# Side-chain swaps in an antibody against a CCA-adding enzyme domain

The binder covered a mostly helical surface on a CCA-adding enzyme C-terminal domain-containing protein from Chloroflexota. Its light chain (LC) lay along a helix rich in basic residues, while its heavy chain (HC) spanned an aromatic patch and a further helix bearing glutamates. All structures and binding effects here were predicted by computation, not measured in a laboratory.

Target sequence: MKRLNPPAKLTRVVKDTARLKLHLPLLNNPSLKPSEIYYFLQEYAPLAIKANIIAEDEPMIRQHLELFFSKLRYVKPCLNGEELQRLGIPAGTKLGEILEILHKARLDGEVTTKDDEEKLAQRLKP

Starting antibody Fv: VH: EVQLVQSGAEVKKPGESLRISCKGSGYEFGYKSISWVRQMPGKGLEWMGRIFPIFNLINYSPSFQGHVTLSADKSISTAYLQWSSLKASDTAIYYCARILGFQVGTPDSWGQGTLVTVSS VL: DIQMTQSPSSLSASVGDRVTITCRASQSVLGYLNWYQQKPGKAPKLLIYADDKLESGVPSRFSGRLSGTDFTLTISSLQPEDFATYYCQQDENFTATFGQGTKVEIK

Structure prediction before any mutation:
């Protein structure tokens, strides 16, 4: 006999909201980099993050959640895998490593232009 | 492409120490967790614990708390599983696995396994 | 503290059969459930994560379903390469637990 179940997307938002709540103390650290905040929060549904922003009383945790929700989740490298291959970086593990390094660097403000990303990628070439 | 390459097979005696390794490549190592999973001969999978290097977060299964130690060296993209005193019952294959998300339990990439044989 | 009871422990099936494996949590549905395939001498391979999401590169004949505390892996039409052992796994409260496994054998 079938029961009415919420849509799979809604069920995931409810689980993510509760699961994120359990881990919020890890965000109560003023020394966290934007990249660390990003990698903590990227797995959670945006609505679950929004729910925790609304419910959270701790200013540092709320600030980190808000930074991710309003800004960090939209940050991406300018270079993609095809552009890196044209720079001479072979497909495979090295390509993936460089993409994540570029993303981290952009999240943390260490690079701000496509030119900066290209220079960093060239320094990381084998 | 994510790769997890584990150290080679080990043959040890009870009471000896051992550290096995898991080197990750293809991603920013410290920004994902590594879990360790034991499989005894002919048995199922057992979650041992996980380490999340950038948060210095380590969680152990109650069954392994105090028996093993997890650590990581971000500078060489390597996670470690260590025993201070091996038992014969530690004979097993040990897998490392990268966690898909922050949670402790969604491995999306696995190492090839390290066979540890503990016998007198 | 969460126990995962996986059933059946083994089954025999023919190519083309519909196969269903069930994993029941002893409590709480807050944790996500994952499904893994393991062949002899190989590392496990992730099939399904977050209760019902298909991992990239996994054939669409595999599906996951949650109903209450029952999690189900279904193989809609069994293929020769699907003869393996299947494990469920749930996490909650910073720990994870595997089910005991289901061996799927050719008949």
């Amino acid at each position: 006999m079938k029961r009415l179940n919420p849509p799979a997307k809604l069920t995931r938002v409810v689980k993510d909201t509760a699961r994120l709540k359990l881990h919020l103390p890890l965000l109560n650290n003023p020394s966290l980099k934007p990249s660390e905040i990003y990698y903590f929060l990227q797995e959670y549904a945006p609505l679950a993050i929004k729910a925790n922003i609304i419910a959270e009383d701790e200013p540092m945790i709320r600030q980190h959640l808000e930074l991710f929700f309003s800004k960090l989740r939209y940050v991406k490298p300018c270079l993609n895998g095809e552009e890196l291959q044209r720079l001479g970086i072979p497909a495979g593990t090295k390509l993936g490593e460089i993409l994540e390094i570029l993303h981290k660097a952009r999240l943390d403000g260490e690079v701000t232009t496509k030119d900066d990303e290209e220079k960093l990628a060239q320094r990381l070439k084998p | 492409e994510v790769q997890l390459v584990q150290s080679g097979a080990e043959v040890k005696k009870p009471g000896e120490s051992l550290r096995i390794s898991c080197k990750g490549s293809g991603y920013e190592f410290g920004y994902k967790s590594i879990s360790w999973v034991r499989q005894m001969p002919g048995k199922g999978l057992e979650w041992m614990g996980r380490i999340f290097p950038i948060f210095n977060l380590i969680n152990y299964s109650p069954s392994f708390q105090g028996h093993v130690t997890l650590s990581a060296d971000k500078s060489i993209s390597t996670a470690y599983l260590q025993w201070s005193s091996l038992k014969a019952s530690d004979t097993a294959i040990y897998y490392c696995a990268r966690i898909l998300g922050f949670q402790v339990g969604t491995p999306d990439s696995w190492g090839q396994g390290t066979l540890v044989t503990v016998s007198s | 503290d969460i126990q995962m009871t996986q059933s059946p422990s083994s089954l025999s099936a023919s190519v083309g059969d519909r196969v269903t494996i069930t994993c029941r949590a002893s409590q709480s549905v807050l944790g996500y459930l994952n499904w893994y395939q393991q062949k002899p001498g190989k590392a496990p391979k992730l099939l399904i994560y977050a209760d019902d999401k298909l991992e990239s590169g996994v054939p669409s004949r595999f599906s996951g379903r949650l109903s209450g505390t029952d999690f189900t892996l279904t193989i809609s039409s069994l293929q020769p390469e699907d003869f393996a052992t299947y494990y469920c796994q749930q996490d909650e409260n910073f720990t994870a637990t595997f089910g005991q496994g289901t061996k799927v054998e050719i008949k």

Numbering is sequential along each chain. Binder residues are marked HC or LC, and unmarked residues belong to the target. Each round tested one swap on the running best, initially the starting design.

## 1. HC Tyr31 to Phe

HC Tyr31 to Phe left predicted binding about the same and was not kept. Removing the hydroxyl from this CDR-H1 residue cost a hydrogen bond to Ser35 and packing against Ser35 and Glu36. The ring still lay against Tyr39 and Lys104, suggesting that the hydroxyl contributed little.

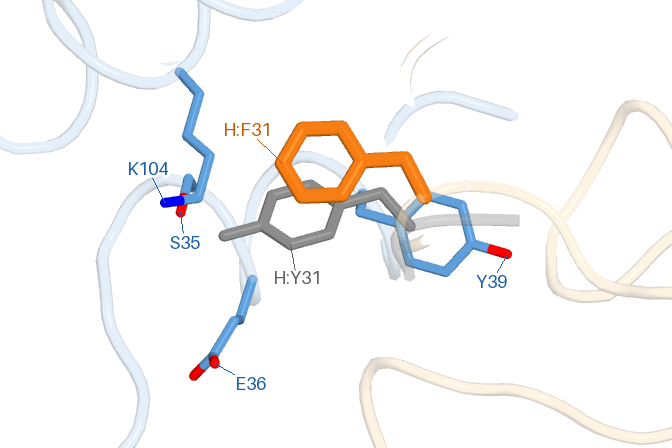
HC Tyr31 to Phe beside Ser35, Glu36, Tyr39 and Lys104, with the old side chain gray, the new one orange and target residues blue. Only one of the repeated predictions is pictured each time, with dashes for its possible hydrogen bonds; only those that persist from model to model count as bonds in the text.

## 2. HC Glu28 to Ile

With HC Glu28 to Ile, the design ranked better and became the running best. This CDR-H1 position kept its backbone hydrogen bond to Glu100 and its packing against Glu100 and Lys104, and now also reached Ile101. Replacing an acid near Glu100 with a branched hydrocarbon probably eased repulsion while adding nonpolar contact.

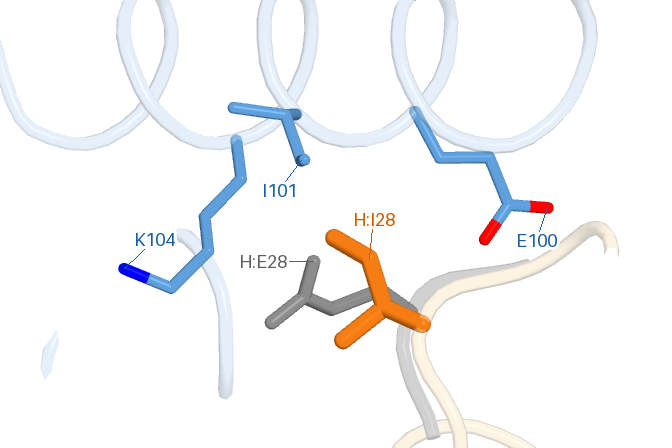
HC Glu28 to Ile with Glu100, Ile101 and Lys104.

## 3. HC Tyr27 to Ile

Computed binding went down with HC Tyr27 to Ile, and the swap was dropped. The CDR-H1 tyrosine had only grazed Glu97 and Glu100. Isoleucine packed against Ile101, but the binder shifted, and neighboring HC Ile28 lost both its own Ile101 contact and its backbone bond to Glu100.

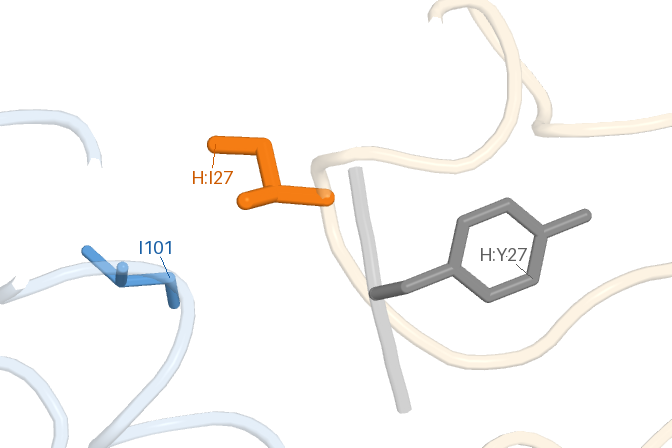
HC Tyr27 to Ile near Ile101, with the old binder overlaid on the new pose.

## 4. LC Gly31 to Ser

LC Gly31 to Ser strengthened predicted binding and was carried forward. In CDR-L1, a marginal contact with Arg12 gave way to a backbone hydrogen bond to Lys15. Salt bridges from LC Asp51 to Lys15 and LC Asp91 to Arg19 returned, although LC Glu92 lost its bridge to Lys15. Serine is less flexible than glycine and may have steadied the loop against the basic helix.

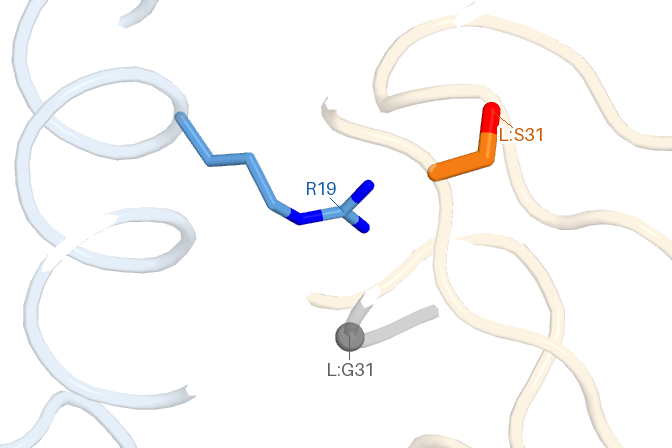
LC Gly31 to Ser near Arg19, with the old binder overlaid on the new pose.

## 5. HC Gln103 to Asn

HC Gln103 to Asn ranked about level with the running best and was set aside. In CDR-H3, glutamine had scarcely met Glu43, whereas the shorter amide hydrogen-bonded to Arg19 and Tyr44 and made a backbone bond to Glu43. The contacts did not explain why this brought no gain.

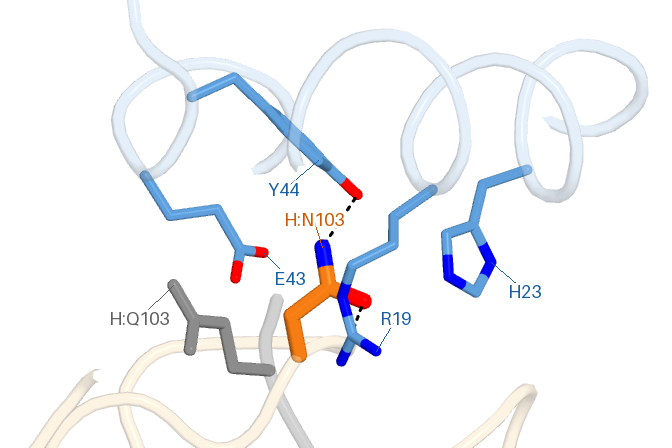
HC Gln103 to Asn among Arg19, His23, Glu43 and Tyr44.

## 6. HC Phe102 to Gln

HC Phe102 to Gln was inferior by the score and was discarded. The CDR-H3 phenylalanine had rested against His23, Leu26 and Phe40. Glutamine hydrogen-bonded to His23 and packed against Phe40 and Tyr44, but lost Leu26, and the salt bridge from HC Lys32 to Glu100 also disappeared. A polar amide probably suited this largely nonpolar patch poorly.

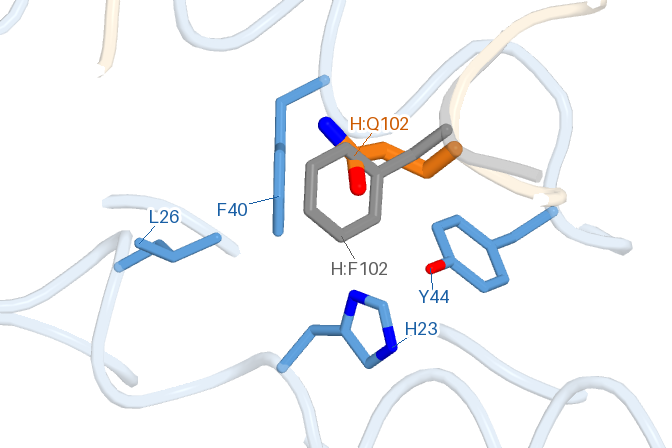
HC Phe102 to Gln with His23, Leu26, Phe40 and Tyr44.

## 7. LC Tyr32 to Arg

After LC Tyr32 to Arg, predicted binding was far weaker, so tyrosine stayed. Its ring had packed against Arg12, Lys15 and Arg19 from CDR-L1, with hydrogen bonds to Asp16 and the Arg12 backbone. Arginine held no stable target contact, probably because its basic neighbors repelled it. The binder shifted, and even distant HC contacts with Gly92, Thr93 and Glu97 were lost.

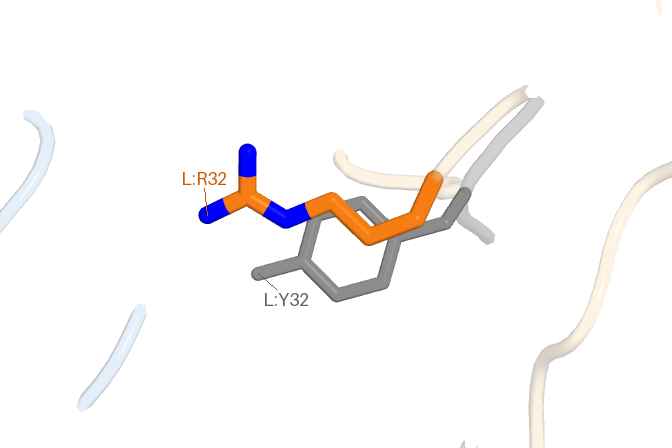
LC Tyr32 to Arg, with the old binder overlaid on the new pose and no target residue near enough to draw.

## 8. HC Tyr27 to Gln

The design carrying HC Tyr27 to Gln ranked worse and was not retained. Like isoleucine, glutamine reached Ile101, but HC Gly26 lost its backbone bond to Glu97, and HC contacts with Gly92 and Thr93 vanished. Since both polar and nonpolar replacements did worse, the tyrosine may have supported the shape of CDR-H1 despite its slight target contact.

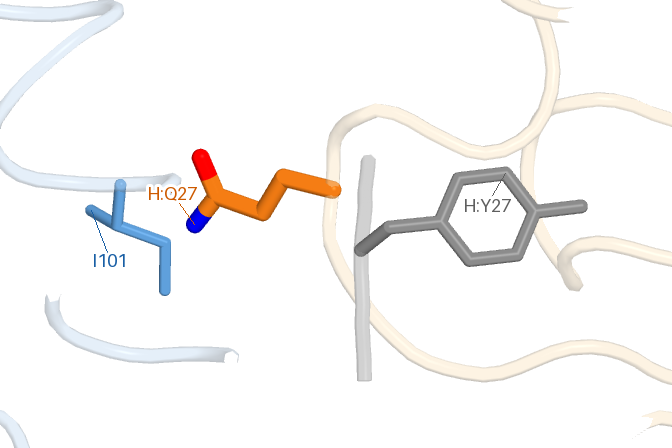
HC Tyr27 to Gln near Ile101, with the old binder overlaid on the new pose.

## 9. HC Phe102 to Ser

HC Phe102 to Ser lowered computed binding and was dropped. Packing against His23, Leu26 and Phe40 disappeared, leaving only a glancing contact with Glu43, and HC Lys32 moved its salt bridge from Glu100 to Glu43. Serine was presumably too small and polar to cover the patch.

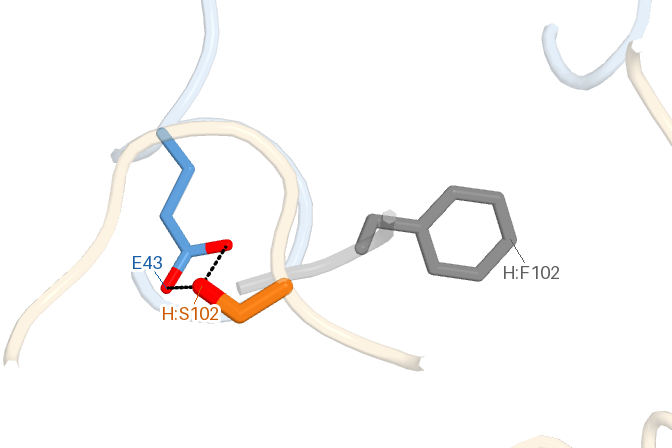
HC Phe102 to Ser near Glu43, with the old binder overlaid on the new pose.

## 10. HC Phe55 to Trp

HC Phe55 to Trp made no clear difference to predicted binding, and phenylalanine was kept. The larger CDR-H2 ring preserved packing against Leu32 and Phe40, reached Leu26 and hydrogen-bonded to Glu36. The site evidently had room for the bulk without rewarding it.

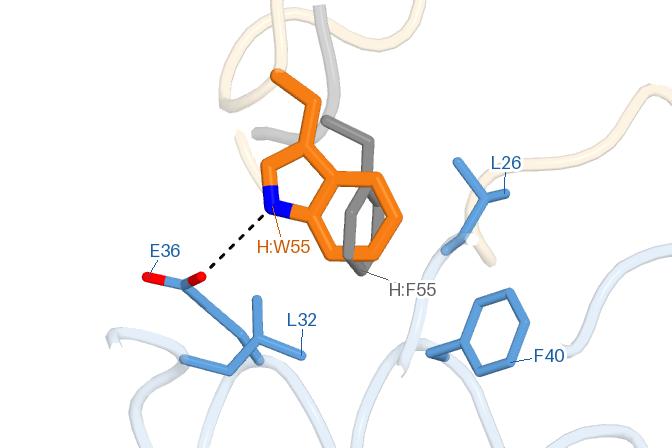
HC Phe55 to Trp with Leu26, Leu32, Glu36 and Phe40.

## 11. HC Phe102 to Met

HC Phe102 to Met was expected to give a stronger binder and became the running best. Methionine kept His23 and Phe40, exchanged Leu26 for Tyr44 and made a backbone hydrogen bond to Glu43. Elsewhere, LC Val29 and LC Leu30 gained packing against Ala18 and Arg19, respectively. Glutamine had also reached Tyr44, so the benefit probably came from a side chain that was both flexible and nonpolar.

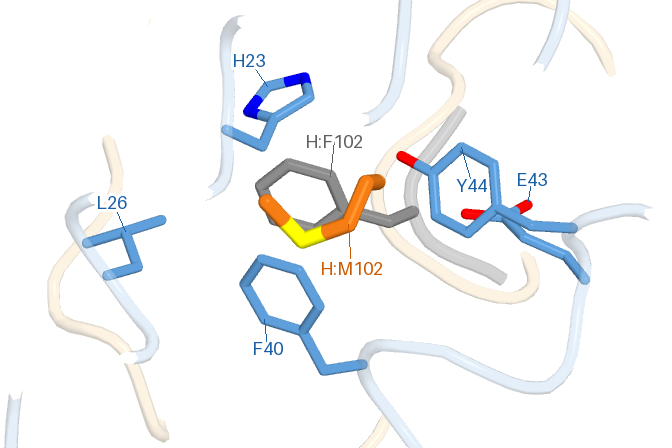
HC Phe102 to Met with His23, Leu26, Phe40, Glu43 and Tyr44.

## 12. LC Asn93 to Val

Computed binding held roughly steady with LC Asn93 to Val, which was not adopted. The CDR-L3 asparagine had hydrogen-bonded to His23 and the Arg19 backbone. Valine instead packed against Arg19, Leu22 and His23, while LC Val29 and LC Leu30 lost packing on the same helix. The gains and losses apparently canceled.

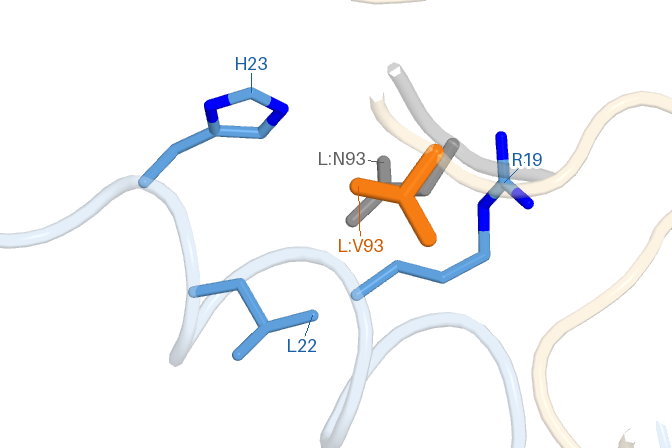
LC Asn93 to Val beside Arg19, Leu22 and His23.

## 13. HC Phe55 to Leu

HC Phe55 to Leu ranked worse, leaving the running best unchanged. Phenylalanine had by now been touching Glu36 and Phe40, and leucine retained only Phe40. CDR-L1 packing against Ala18, Arg19 and Leu22 also fell away. Taken with the tolerated tryptophan, this suggested a preference for a broad aromatic face.

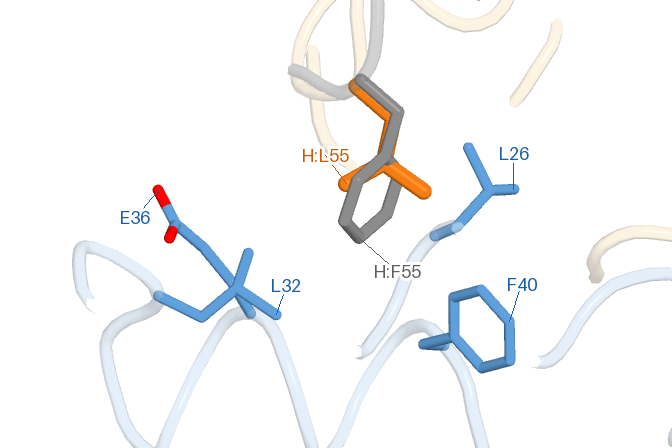
HC Phe55 to Leu with Leu26, Leu32, Glu36 and Phe40.

## 14. HC Tyr31 to Phe

Repeated on the current running best, HC Tyr31 to Phe again ranked about the same and was not kept. Both rings packed against Tyr39 and Lys104, and here the tyrosine had no Ser35 hydrogen bond to lose.

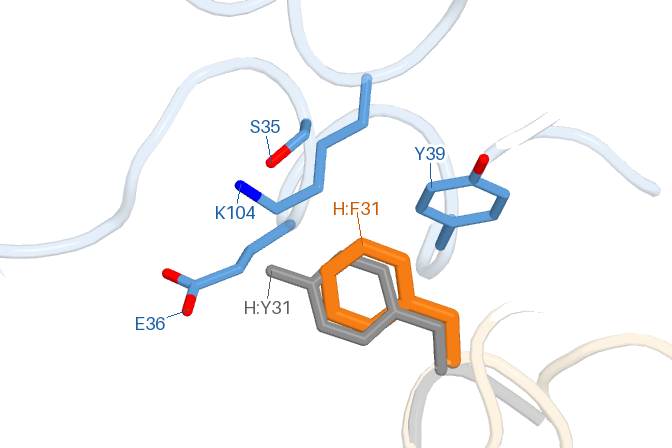
HC Tyr31 to Phe with Ser35, Glu36, Tyr39 and Lys104.

## 15. LC Tyr32 to Phe

LC Tyr32 to Phe left predicted binding essentially unchanged and was set aside. The hydrogen bonds to Asp16 and the Arg12 backbone disappeared, but packing against Arg12, Lys15 and Arg19 persisted. Set beside the arginine result, this implied that an uncharged ring, which can lie favorably against cationic side chains, mattered more than the hydroxyl.

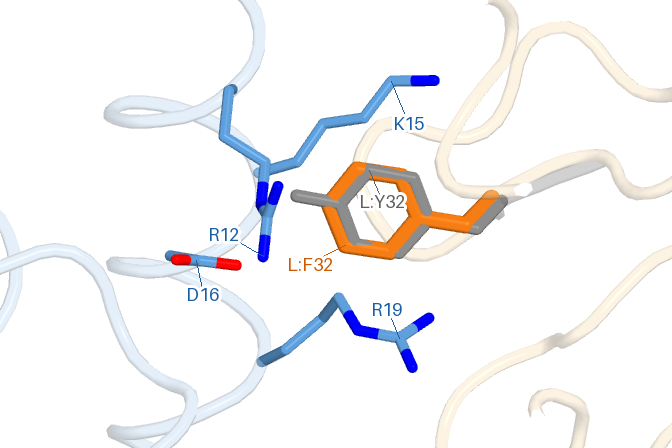
LC Tyr32 to Phe with Arg12, Lys15, Asp16 and Arg19.

## 16. HC Leu100 to Trp

Predicted binding was weaker with HC Leu100 to Trp, so leucine remained. This CDR-H3 residue had packed against Gln42, whereas tryptophan merely brushed Glu43. HC Phe55 also lost Glu36, and CDR-L1 lost packing against Ala18 and Arg19. The bulky ring may have disturbed how the binder sat.

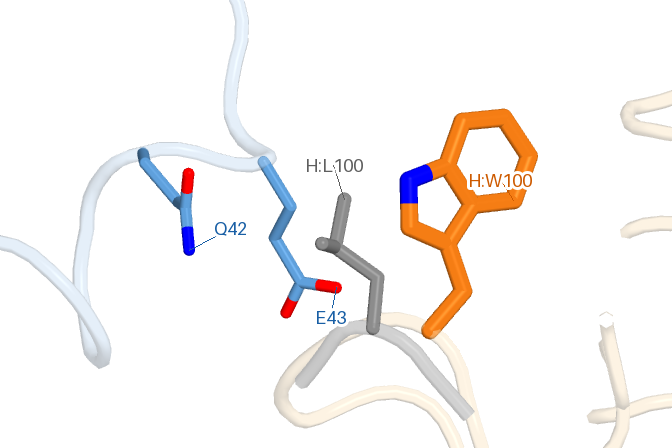
HC Leu100 to Trp near Gln42 and Glu43.

## The final design and what the target favored

The best design came from round 11 and combined HC Glu28 to Ile, LC Gly31 to Ser and HC Phe102 to Met. It ranked far better than the start, and its interface was predicted with confidence.

Final antibody Fv: VH: EVQLVQSGAEVKKPGESLRISCKGSGYIFGYKSISWVRQMPGKGLEWMGRIFPIFNLINYSPSFQGHVTLSADKSISTAYLQWSSLKASDTAIYYCARILGMQVGTPDSWGQGTLVTVSS VL: DIQMTQSPSSLSASVGDRVTITCRASQSVLSYLNWYQQKPGKAPKLLIYADDKLESGVPSRFSGRLSGTDFTLTISSLQPEDFATYYCQQDENFTATFGQGTKVEIK

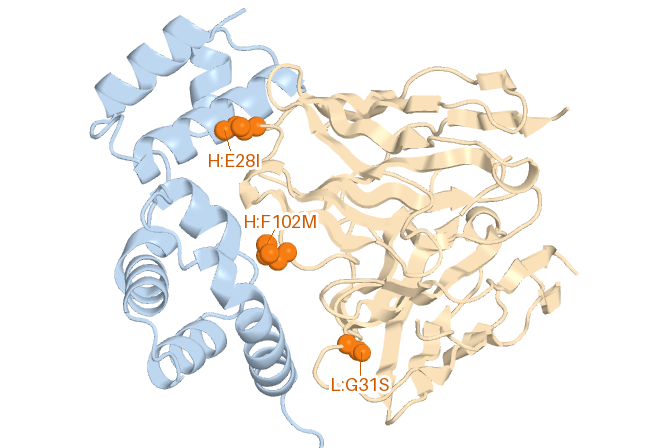
The final complex, with the target pale blue, the binder pale orange and the side chains that differ from the start as orange spheres.

Along the helix bearing Arg12, Lys15 and Arg19, the predictions favored an aromatic ring at LC 32 and serine over glycine at LC 31, with LC Asp51 and LC Asp91 supplying salt bridges. Around His23, Phe40 and Tyr44, they favored a sizable nonpolar residue at HC 102, with methionine the best tried, and an aromatic at HC 55. Near Glu100, Ile101 and Lys104, they preferred isoleucine to glutamate at HC 28, while either tyrosine or phenylalanine served at HC 31.

The predictions argued against a positive charge at LC 32, polar residues at HC 102, leucine at HC 55, tryptophan at HC 100 and replacing HC Tyr27. Overall, they rewarded well-fitted nonpolar packing and compatible charge more consistently than extra side-chain hydrogen bonds.